# Designing a minibinder against a Deinococcus RNA ligase

The target is a 2'-5' RNA ligase from Deinococcus, or possibly one domain of it.

Target sequence: MTLYSVVAWPTAELGAWLRELQRRLGVSSYGDPHLNLRVPFDYAGDPKTLICEVRKILESQPPFQVEFLRWRHFPHVFFMEYTLSPALEEVHRRLIKVPGAPAGRYDGEHFIPHLSLAIGVCDWAEDALWRELEHLRPPQVRFEVRAASLTREGGGELQEIHTFPLGTRLPLEAQP

Starting 64-residue minibinder: SFLTEEEQKEAIRIEFQARGIPLTPEDVEEYFEIIIEASGQDPDSFTGEEFKAAIRELIYQLLG

Co-folded model of the target and the binder:
């Protein structure tokens, strides 16, 4: 089984801010900073078929804004939660219906849009880290998603398989 | 087959440990409650395979 995800990348400014924050705090997350539009899922089919299905969804999706909501803390895990806006919810809903990649129990109504800051934080550091983060505001509260990527996980890295510009295809009924 | 609650909690600990995250018993309790609440399902109603899948999917949500 191969784990794929569909991600939006932060702006260069936000991504650099997150990496510097990680460096300053001595924490790390999985891969480069990213916002999952669909969290990791198993897919056993042909990657080319998956690319085609994801393209249909992403290229017909108009670019949309995402907005920082709050920092979240789970045991050993810290992330920036984003608002599940109507546009984000809709693209997520379509992505979880891709054939051969059925939705998991935390998709749909339990989906938490987020950018990870820290995974595997030591017990002794958690309280101090939370105090540092809970009122911290990012340099950009909002950013526009103009492209998204299908990624594959392996060895602590996200391998970018294909990147799709958003809004480059009109709905199929509008094409000749 | 089914897992006892103790076995369910041990499965949580094992799955996080496999990802390099050693959970304390208190952490395991917190993740157990998260799984139960998000699933809307009594612990008794999970098969062992269903519960293990719920753990993996939580990890995908939080750690991916």
């Amino acid at each position: 089984m191969t784990l794929y995800s569909v991600v939006a990348w932060p702006t260069a400014e936000l991504g650099a801010w997150l990496r510097e924050l990680q460096r300053r705090l001595g924490v790390s997350s999985y891969g480069d900073p990213h916002l999952n539009l669909r969290v990791p899922f198993d897919y056993a089919g042909d990657p080319k078929t998956l690319i085609c299905e994801v393209r249909k969804i992403l290229e017909s999706q108009p670019p949309f804004q995402v907005e920082f909501l709050r920092w979240r803390h789970f045991p050993h895990v810290f992330f920036m939660e984003y608002t599940l806006s109507p546009a984000l919810e809709e693209v997520h809903r379509r992505l979880i219906k891709v054939p051969g990649a059925p939705a998991g129990r935390y998709d749909g109504e339990h989906f938490i849009p987020h950018l990870s800051l820290a995974i595997g934080v030591c017990d002794w550091a958690e309280d101090a880290l939370w105090r540092e983060l809970e009122h911290l505001r990012p340099p950009q509260v909002r950013f526009e998603v103009r492209a998204a990527s299908l990624t594959r996980e392996g060895g602590g890295e996200l391998q970018e398989i294909h990147t799709f510009p958003l809004g480059t295809r009109l709905p199929l009924e509008a094409q000749p | 087959s089914f897992l006892t609650e103790e076995e369910q909690k041990e499965a949580i600990r094992i799955e996080f440990q496999a990802r390099g995250i050693p959970l304390t018993p208190e952490d395991v309790e917190e993740y157990f409650e998260i799984i139960i609440e998000a699933s809307g399902q009594d612990p008794d109603s999970f098969t062992g395979e269903e519960f293990k899948a719920a753990i993996r999917e939580l990890i995908y949500q939080l750690l991916g």

The site spans strands and loops, including target residues Phe74 to His76, Arg105, Tyr106, Tyr30 and Pro40. Nothing here has been made or tested: structures and binding effects alike are predictions.

Each mutant alters the best binder so far, the incumbent. Mutated residues are always the binder's, and the partners they touch are the target's.

## 1. L23Y/D27L/Y60L

Leu23 grazes target His76. Asp27 hydrogen-bonds to that histidine and rests on Pro75, near like-charged Asp123, while Tyr60 lies against Leu3 and Pro40.

We'd expect this mutant to bind far more weakly than the starting design. It cannot be placed reliably, so contacts offer no explanation.

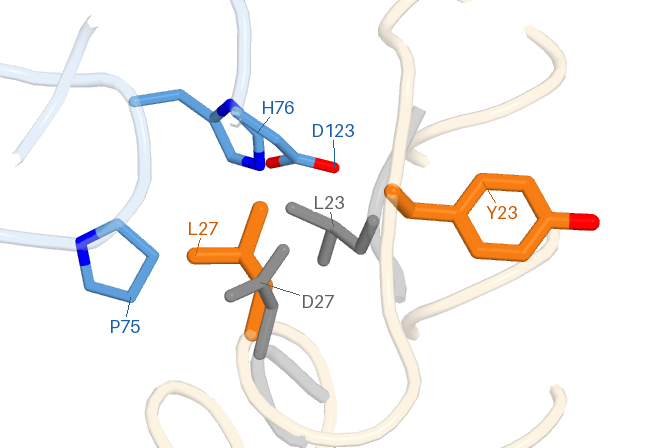
D27L and L23Y overlaid on the earlier pose near Pro75, His76 and Asp123, with old side chains gray, new ones orange and target residues blue. Each close-up shows one of several predicted models, with close polar atoms joined by dashes; the text counts only contacts that most of the models share.

## 2. F46Y/E50M

Phe46 and Glu50 both just reach target Arg105.

Given these mutations, the model expects diminished binding. Tyr46 hydrogen-bonds to Arg105, but Met50 finds no lasting partner. Removing a negative charge near the arginine may outweigh the new bond.

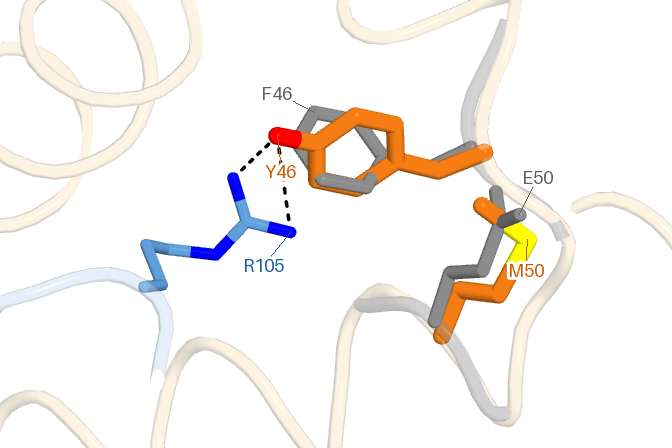
F46Y and E50M beside target Arg105.

## 3. I21T/S39F/E57W

Ile21 sits against target His76 and Gly120, and Ser39 brushes Arg105 and Tyr106. Glu57 touches Gly104 and Tyr106, and holds Arg105 through a salt bridge and a backbone hydrogen bond.

Judged against the incumbent, the trio confers much poorer predicted binding. Both new rings reach Tyr106 and His110, but Thr21 disengages, Glu57's salt bridge goes, and binder Ala38 and Leu58 leave Tyr106. Those losses probably outweigh the added packing.

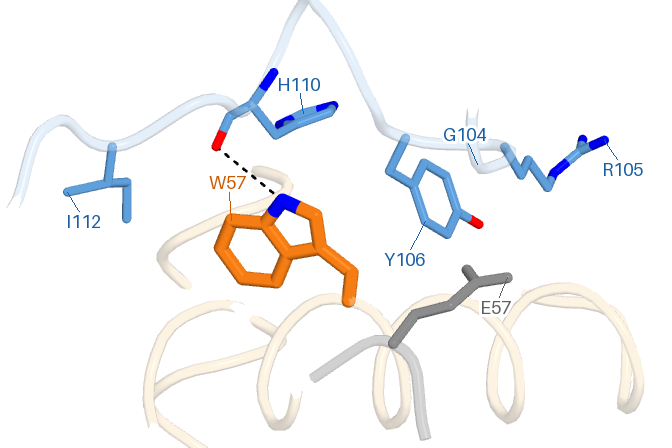
E57W among target Gly104, Arg105, Tyr106, His110 and Ile112.

## 4. Q61I/L62R

Gln61 touches target Tyr106 and Ile112, and hydrogen-bonds with His110 and His114. Leu62 lies against Phe74 and Phe79.

The modelled grip is tighter than before, making this the incumbent. The pose shifts: Arg62 takes over Gln61's contacts, while Ile61 meets Val39, Pro40 and Tyr106. The pair seems to add hydrophobic packing while preserving the polar links.

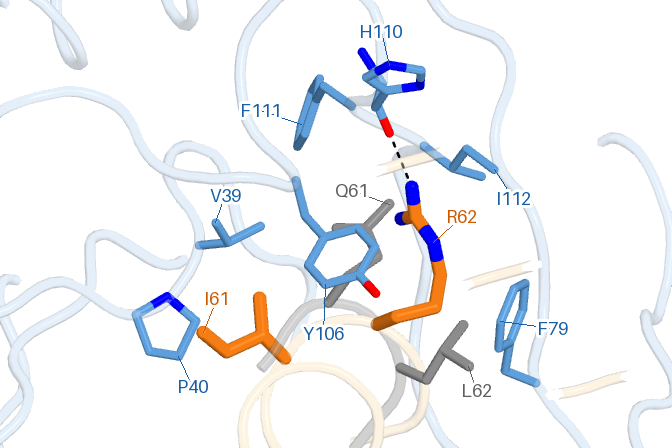
Q61I and L62R with target Val39, Pro40, Phe79, Tyr106, His110 and Ile112.

## 5. S39Q/G64Y

Ser39 now hydrogen-bonds to target Arg105, and the terminal Gly64 bonds through its backbone to His114.

We'd expect much weaker binding than the incumbent's. Gln39 bonds to Arg105's backbone and Tyr64 reaches Tyr30 and Glu153, but the binder shifts, pulling its Ile59 and Tyr60 off Tyr30. The terminal ring may be too bulky.

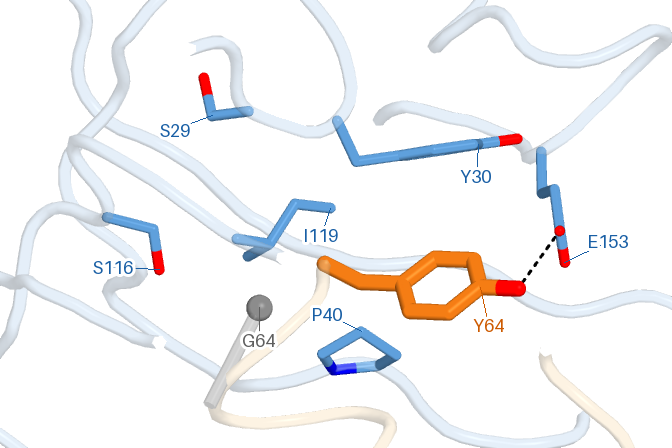
G64Y near target Tyr30, Pro40, Ser116, Ile119 and Glu153.

## 6. F46Y/R62Q

Phe46 skims target Arg105. Arg62 lies along Tyr106 and Ile112, with hydrogen bonds to His110 and His114.

With this pair, the model expects binding to decline. Tyr46 still only skims Arg105, and in a shifted pose Gln62 touches just Val77. Losing the arginine's network is a plausible cause, though F46Y has now accompanied two declines.

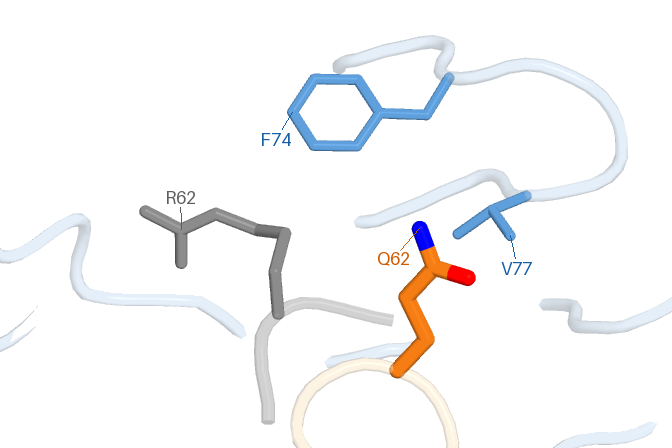
R62Q near target Phe74 and Val77, with the old binder overlaid on the new pose.

## 7. L58A/L63F

Leu58 lightly touches target Tyr106. Leu63 nestles against Phe74 and Val77, its backbone bonded to Ser116.

Against the incumbent, predicted binding falls sharply. Ala58 loses touch, Phe63 trades Phe74 for Ile119, and the binder moves, shedding contacts with Pro75, His76 and Gly120. Shrinking one leucine and enlarging the other may unseat their helix.

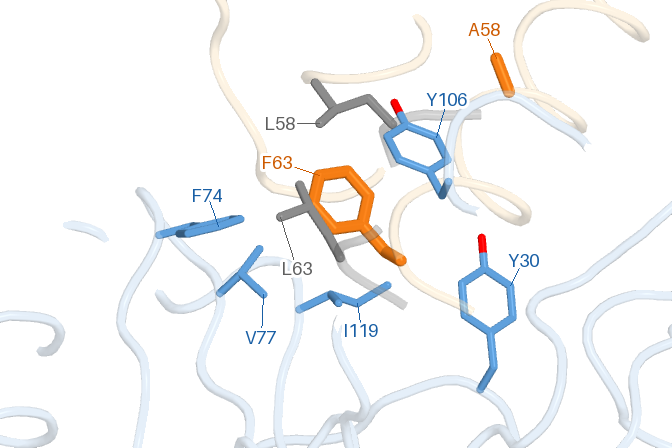
L63F and L58A with target Tyr30, Phe74, Val77, Tyr106 and Ile119.

## 8. R62H/G64K

Arg62 engages target Tyr106, His110 and Ile112, and both it and Gly64 bond to His114 through their backbones.

The computed grip is far looser. Lys64 gains a salt bridge to Glu153, but His62 keeps only Tyr106 and His114. Histidine probably lacks arginine's reach, and the new charge pair does not appear to compensate.

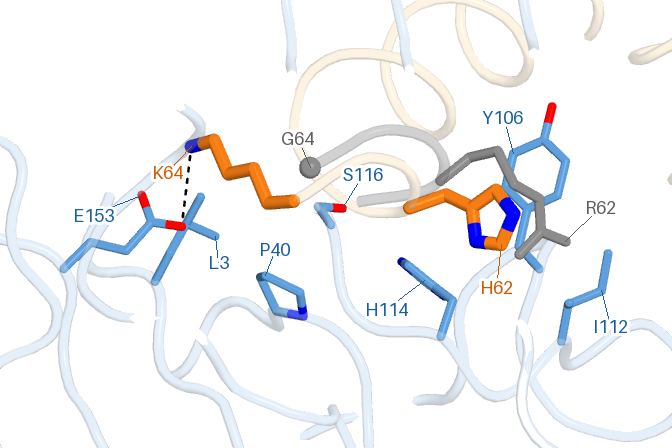
G64K and R62H among target Pro40, Tyr106, Ile112, His114 and Glu153.

## 9. A38V/I61Q

Ala38 touches target Arg105 and Tyr106, while Ile61 rests on Val39, Pro40 and Tyr106.

We'd expect stronger binding than the incumbent's, so both mutations carry forward. Val38 adds packing and a backbone hydrogen bond with His110. The restored Gln61 bonds to the backbones of Pro40 and Tyr106, which isoleucine's side chain cannot do. Either gain could be responsible.

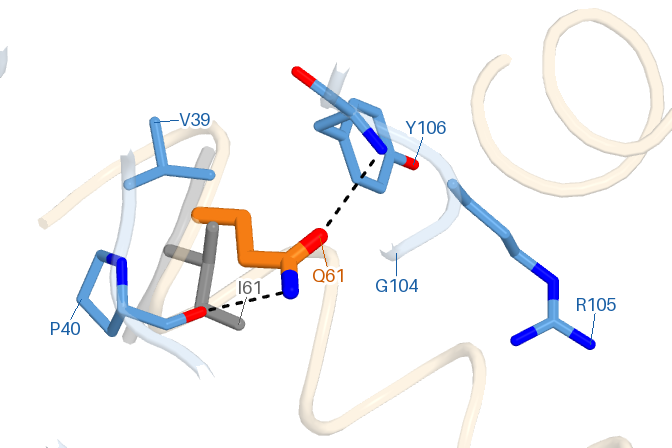
I61Q beside target Val39, Pro40, Gly104, Arg105 and Tyr106.

## 10. Y31W/V38T/A53G

Tyr31 covers target Phe74 and Pro75, hydrogen-bonding to the proline's backbone. Val38 touches Arg105, Tyr106 and His110, and Ala53 grazes Arg105.

Given these three, the model expects greatly diminished binding. Trp31 keeps the packing but loses the hydrogen bond, Thr38 engages only Tyr106, and Gly53 disengages. Glycine may also destabilize the helix.

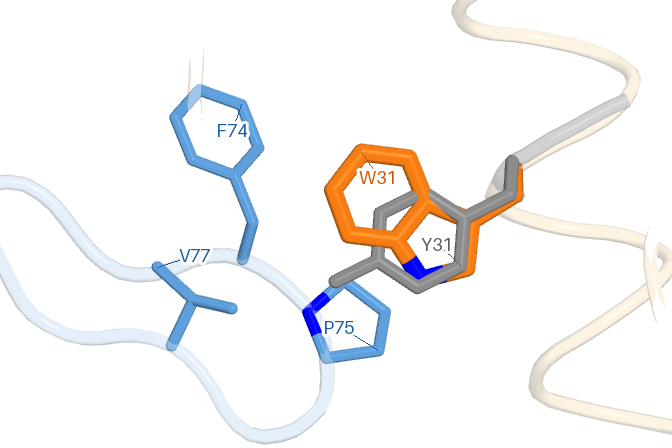
Y31W against target Phe74, Pro75 and Val77.

## 11. I34Y/R62L/G64I

Ile34 touches target Phe74. Arg62 packs against Phe79, Tyr106 and Ile112 and bonds to His110 and His114, while Gly64 offers only a backbone bond to His114.

Judged against the incumbent, the trio confers improved predicted binding and takes its place. Tyr34 spans Phe74 and Tyr106, Leu62 returns to Phe74, and Ile64 fits against Leu3, Tyr30 and Pro40. Broader hydrophobic contact plausibly makes the arginine dispensable, especially with binder Gln61 again covering Ile112 and His114.

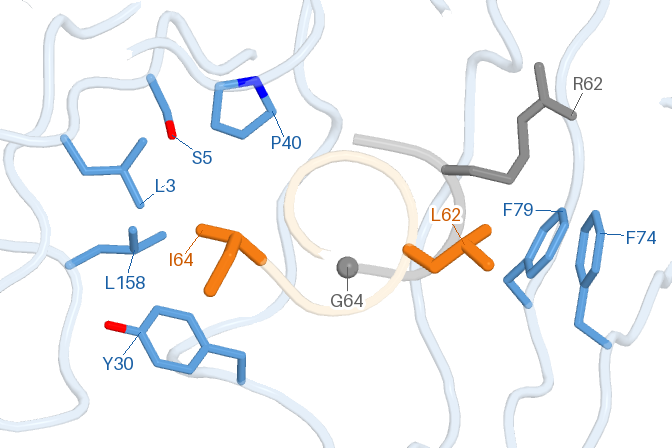
G64I and R62L with target Leu3, Tyr30, Pro40, Phe74 and Phe79.

## 12. E30Q/L62K

Glu30 leans on target Pro75, and Leu62 on Phe74.

This mutant's predicted grip is much looser. Gln30 keeps Pro75 and Lys62 lies against Phe74 and Phe79, but binder Ile64 loses Leu3. Lysine may leave its charge unsatisfied among these rings, lacking the hydrogen bonds that Arg62 made.

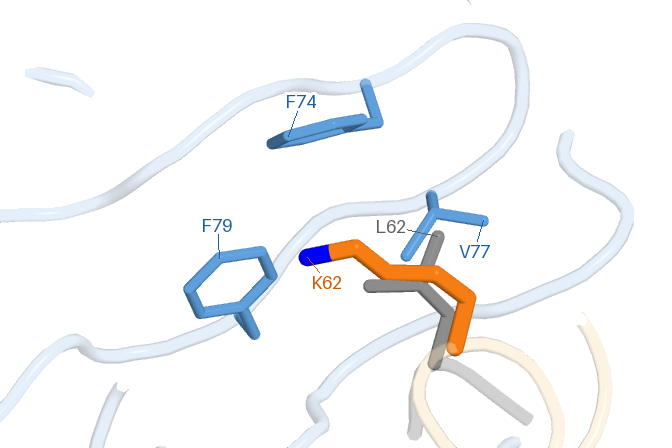
L62K near target Phe74, Val77 and Phe79.

## 13. E30W/E57Y/I64L

Glu30 touches target Pro75, Glu57 forms a salt bridge with Arg105, and Ile64 contacts Leu3, Tyr30 and Pro40.

We'd expect binding on par with the incumbent's, which stays. Trp30 adds Phe74, Tyr57 spreads along Tyr106 and its loop, and Leu64 packs only against Tyr30. Binder Glu50 takes over the salt bridge, so gains and losses may cancel.

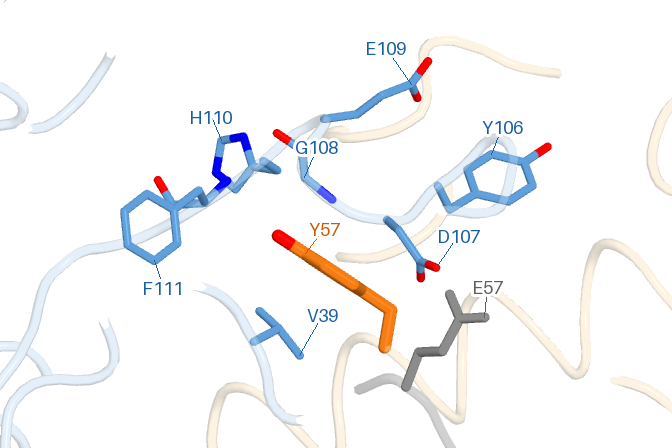
E57Y beside target Val39 and the loop from Tyr106 to Phe111.

## 14. I35L/E50K/L58S

Ile35 brushes target Tyr106 and Leu58 packs against it, while Glu50's backbone bonds to Arg105.

Here the model expects severely diminished binding and finds no trustworthy pose. Lys50 might repel Arg105, or Ser58 might weaken hydrophobic packing, but there are no contacts to check.

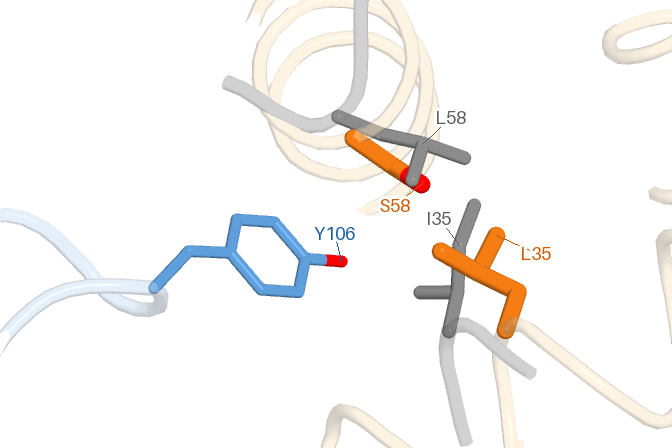
L58S and I35L near target Tyr106.

## 15. E30V/Y60N/I64Q

Glu30 rests on target Pro75. Tyr60 touches Leu3 and Pro40 and hydrogen-bonds to Asp42, while Ile64 meets Leu3, Tyr30 and Pro40.

Predicted binding is essentially unchanged, and the incumbent remains. Val30 keeps Pro75, Asn60 swaps Asp42 for a bond to Pro40's backbone, and both Asn60 and Gln64 still touch Leu3 and Pro40. This patch apparently accepts neutral polar side chains that cover it.

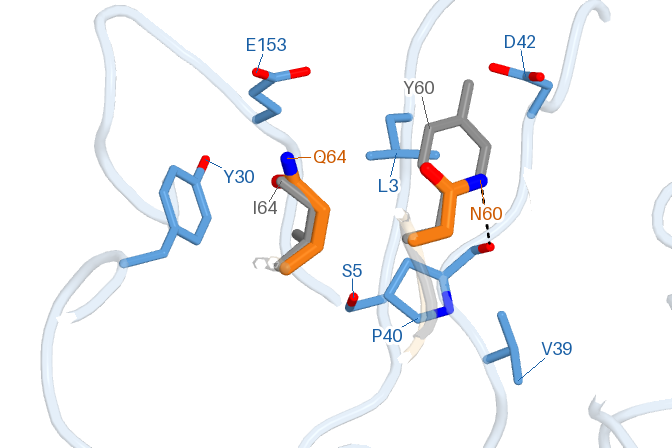
I64Q and Y60N among target Leu3, Tyr30, Pro40, Asp42 and Glu153.

## 16. V38T/E50R/L58I

Val38 touches target Tyr106 and His110, Glu50's backbone bonds to Arg105, and Leu58 sits against Tyr106.

The modelled grip is looser than before. Thr38 and Ile58 preserve their contacts, with Thr38 adding a hydrogen bond to Tyr106. Arg50, however, puts positive charge beside Arg105, and binder Glu57 loses its salt bridge, suggesting an electrostatic penalty.

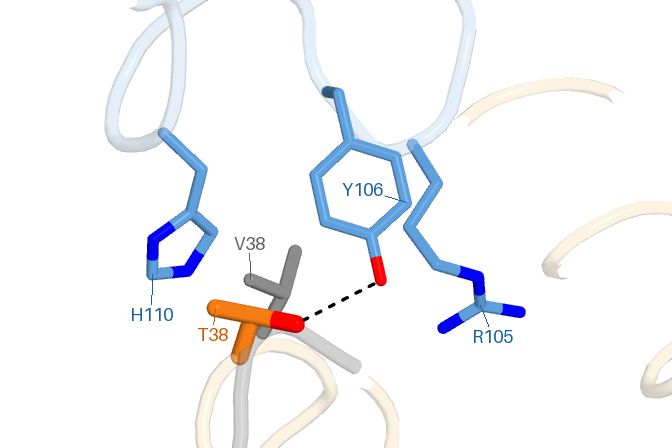
V38T with target Arg105, Tyr106 and His110.

## 17. L63V/I64S

Leu63 touches target Ile119, and Ile64 covers Leu3, Tyr30 and Pro40.

We'd expect weaker binding than the incumbent's. Val63 keeps Ile119, while Ser64 bonds to Asn36 and Glu153 but packs against Pro40 alone. Serine is probably too small for this patch, although the valine could contribute.

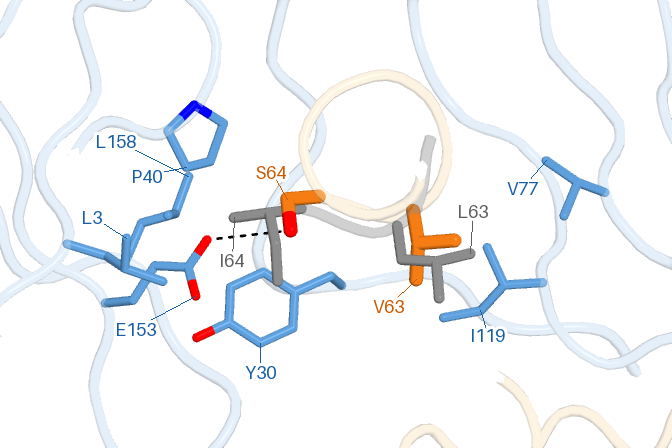
I64S and L63V near target Leu3, Tyr30, Pro40, Ile119 and Glu153.

## 18. A53V/I64L

Ala53 just reaches target Arg105, and Ile64 lies against Leu3, Tyr30 and Pro40.

Given this pair, the model expects roughly unaltered binding, and the incumbent holds. Val53 remains peripheral. Leu64 gives up Leu3 and Pro40 but keeps Tyr30 and adds a backbone bond to Asn36, apparently an even trade.

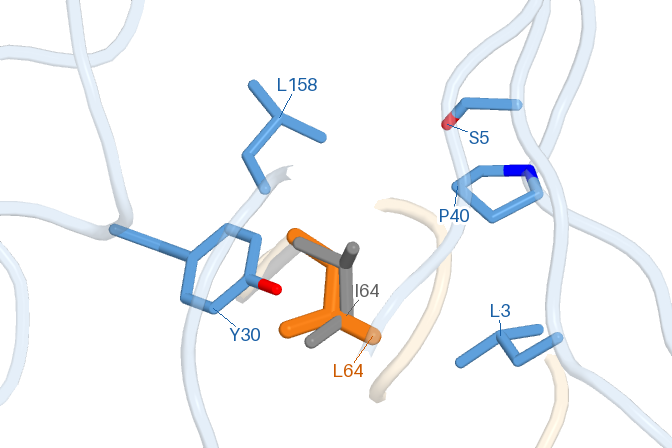
I64L with target Leu3, Ser5, Tyr30, Pro40 and Leu158.

## What this target wants

The best design is mutant 11, with a confidently modelled interface and far stronger predicted binding than the start. Positions 61 and 62 have reverted, leaving I34Y/A38V/G64I.

Final sequence: SFLTEEEQKEAIRIEFQARGIPLTPEDVEEYFEYIIEVSGQDPDSFTGEEFKAAIRELIYQLLI

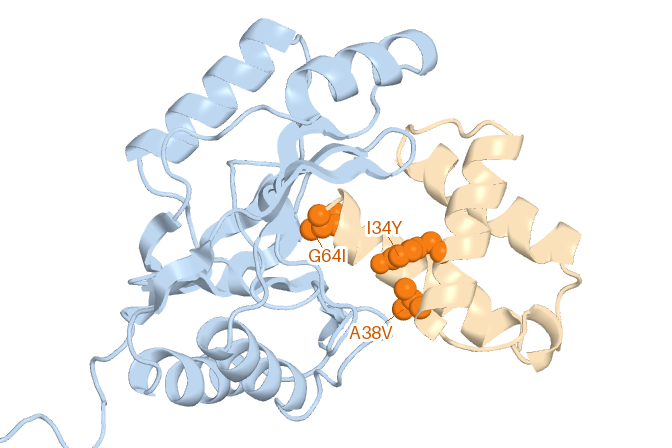
The final complex, with the target pale blue, the binder pale orange and side chains that differ from the start as orange spheres.

Since mutations came in groups, individual preferences are inferences. The predictions favor aromatic and hydrophobic packing around target Phe74 and Tyr106: binder Tyr31 on Phe74 and Pro75, Tyr34 spanning both rings, Leu62 on Phe74, and Val38 and Leu58 on Tyr106. Binder Ile21 and Asp27 hold His76, Leu63 covers Ile119, and Gln61 combines packing with hydrogen bonding.

Near target Arg105, they favor acidic side chains at binder positions 50 and 57, though Tyr57 appears tolerable when Glu50 supplies the salt bridge. At binder position 64, a medium-sized, uncharged residue suits the patch around Leu3, Tyr30 and Pro40: isoleucine, leucine or glutamine. Binder position 30 looks permissive, and 60 accepts asparagine as well as tyrosine.

In the binder, the predictions argue against positive charge at 50, threonine at 38, tyrosine at 46, replacing Leu58 or Leu63, lysine, histidine or glutamine at 62, and tyrosine, lysine or serine at 64.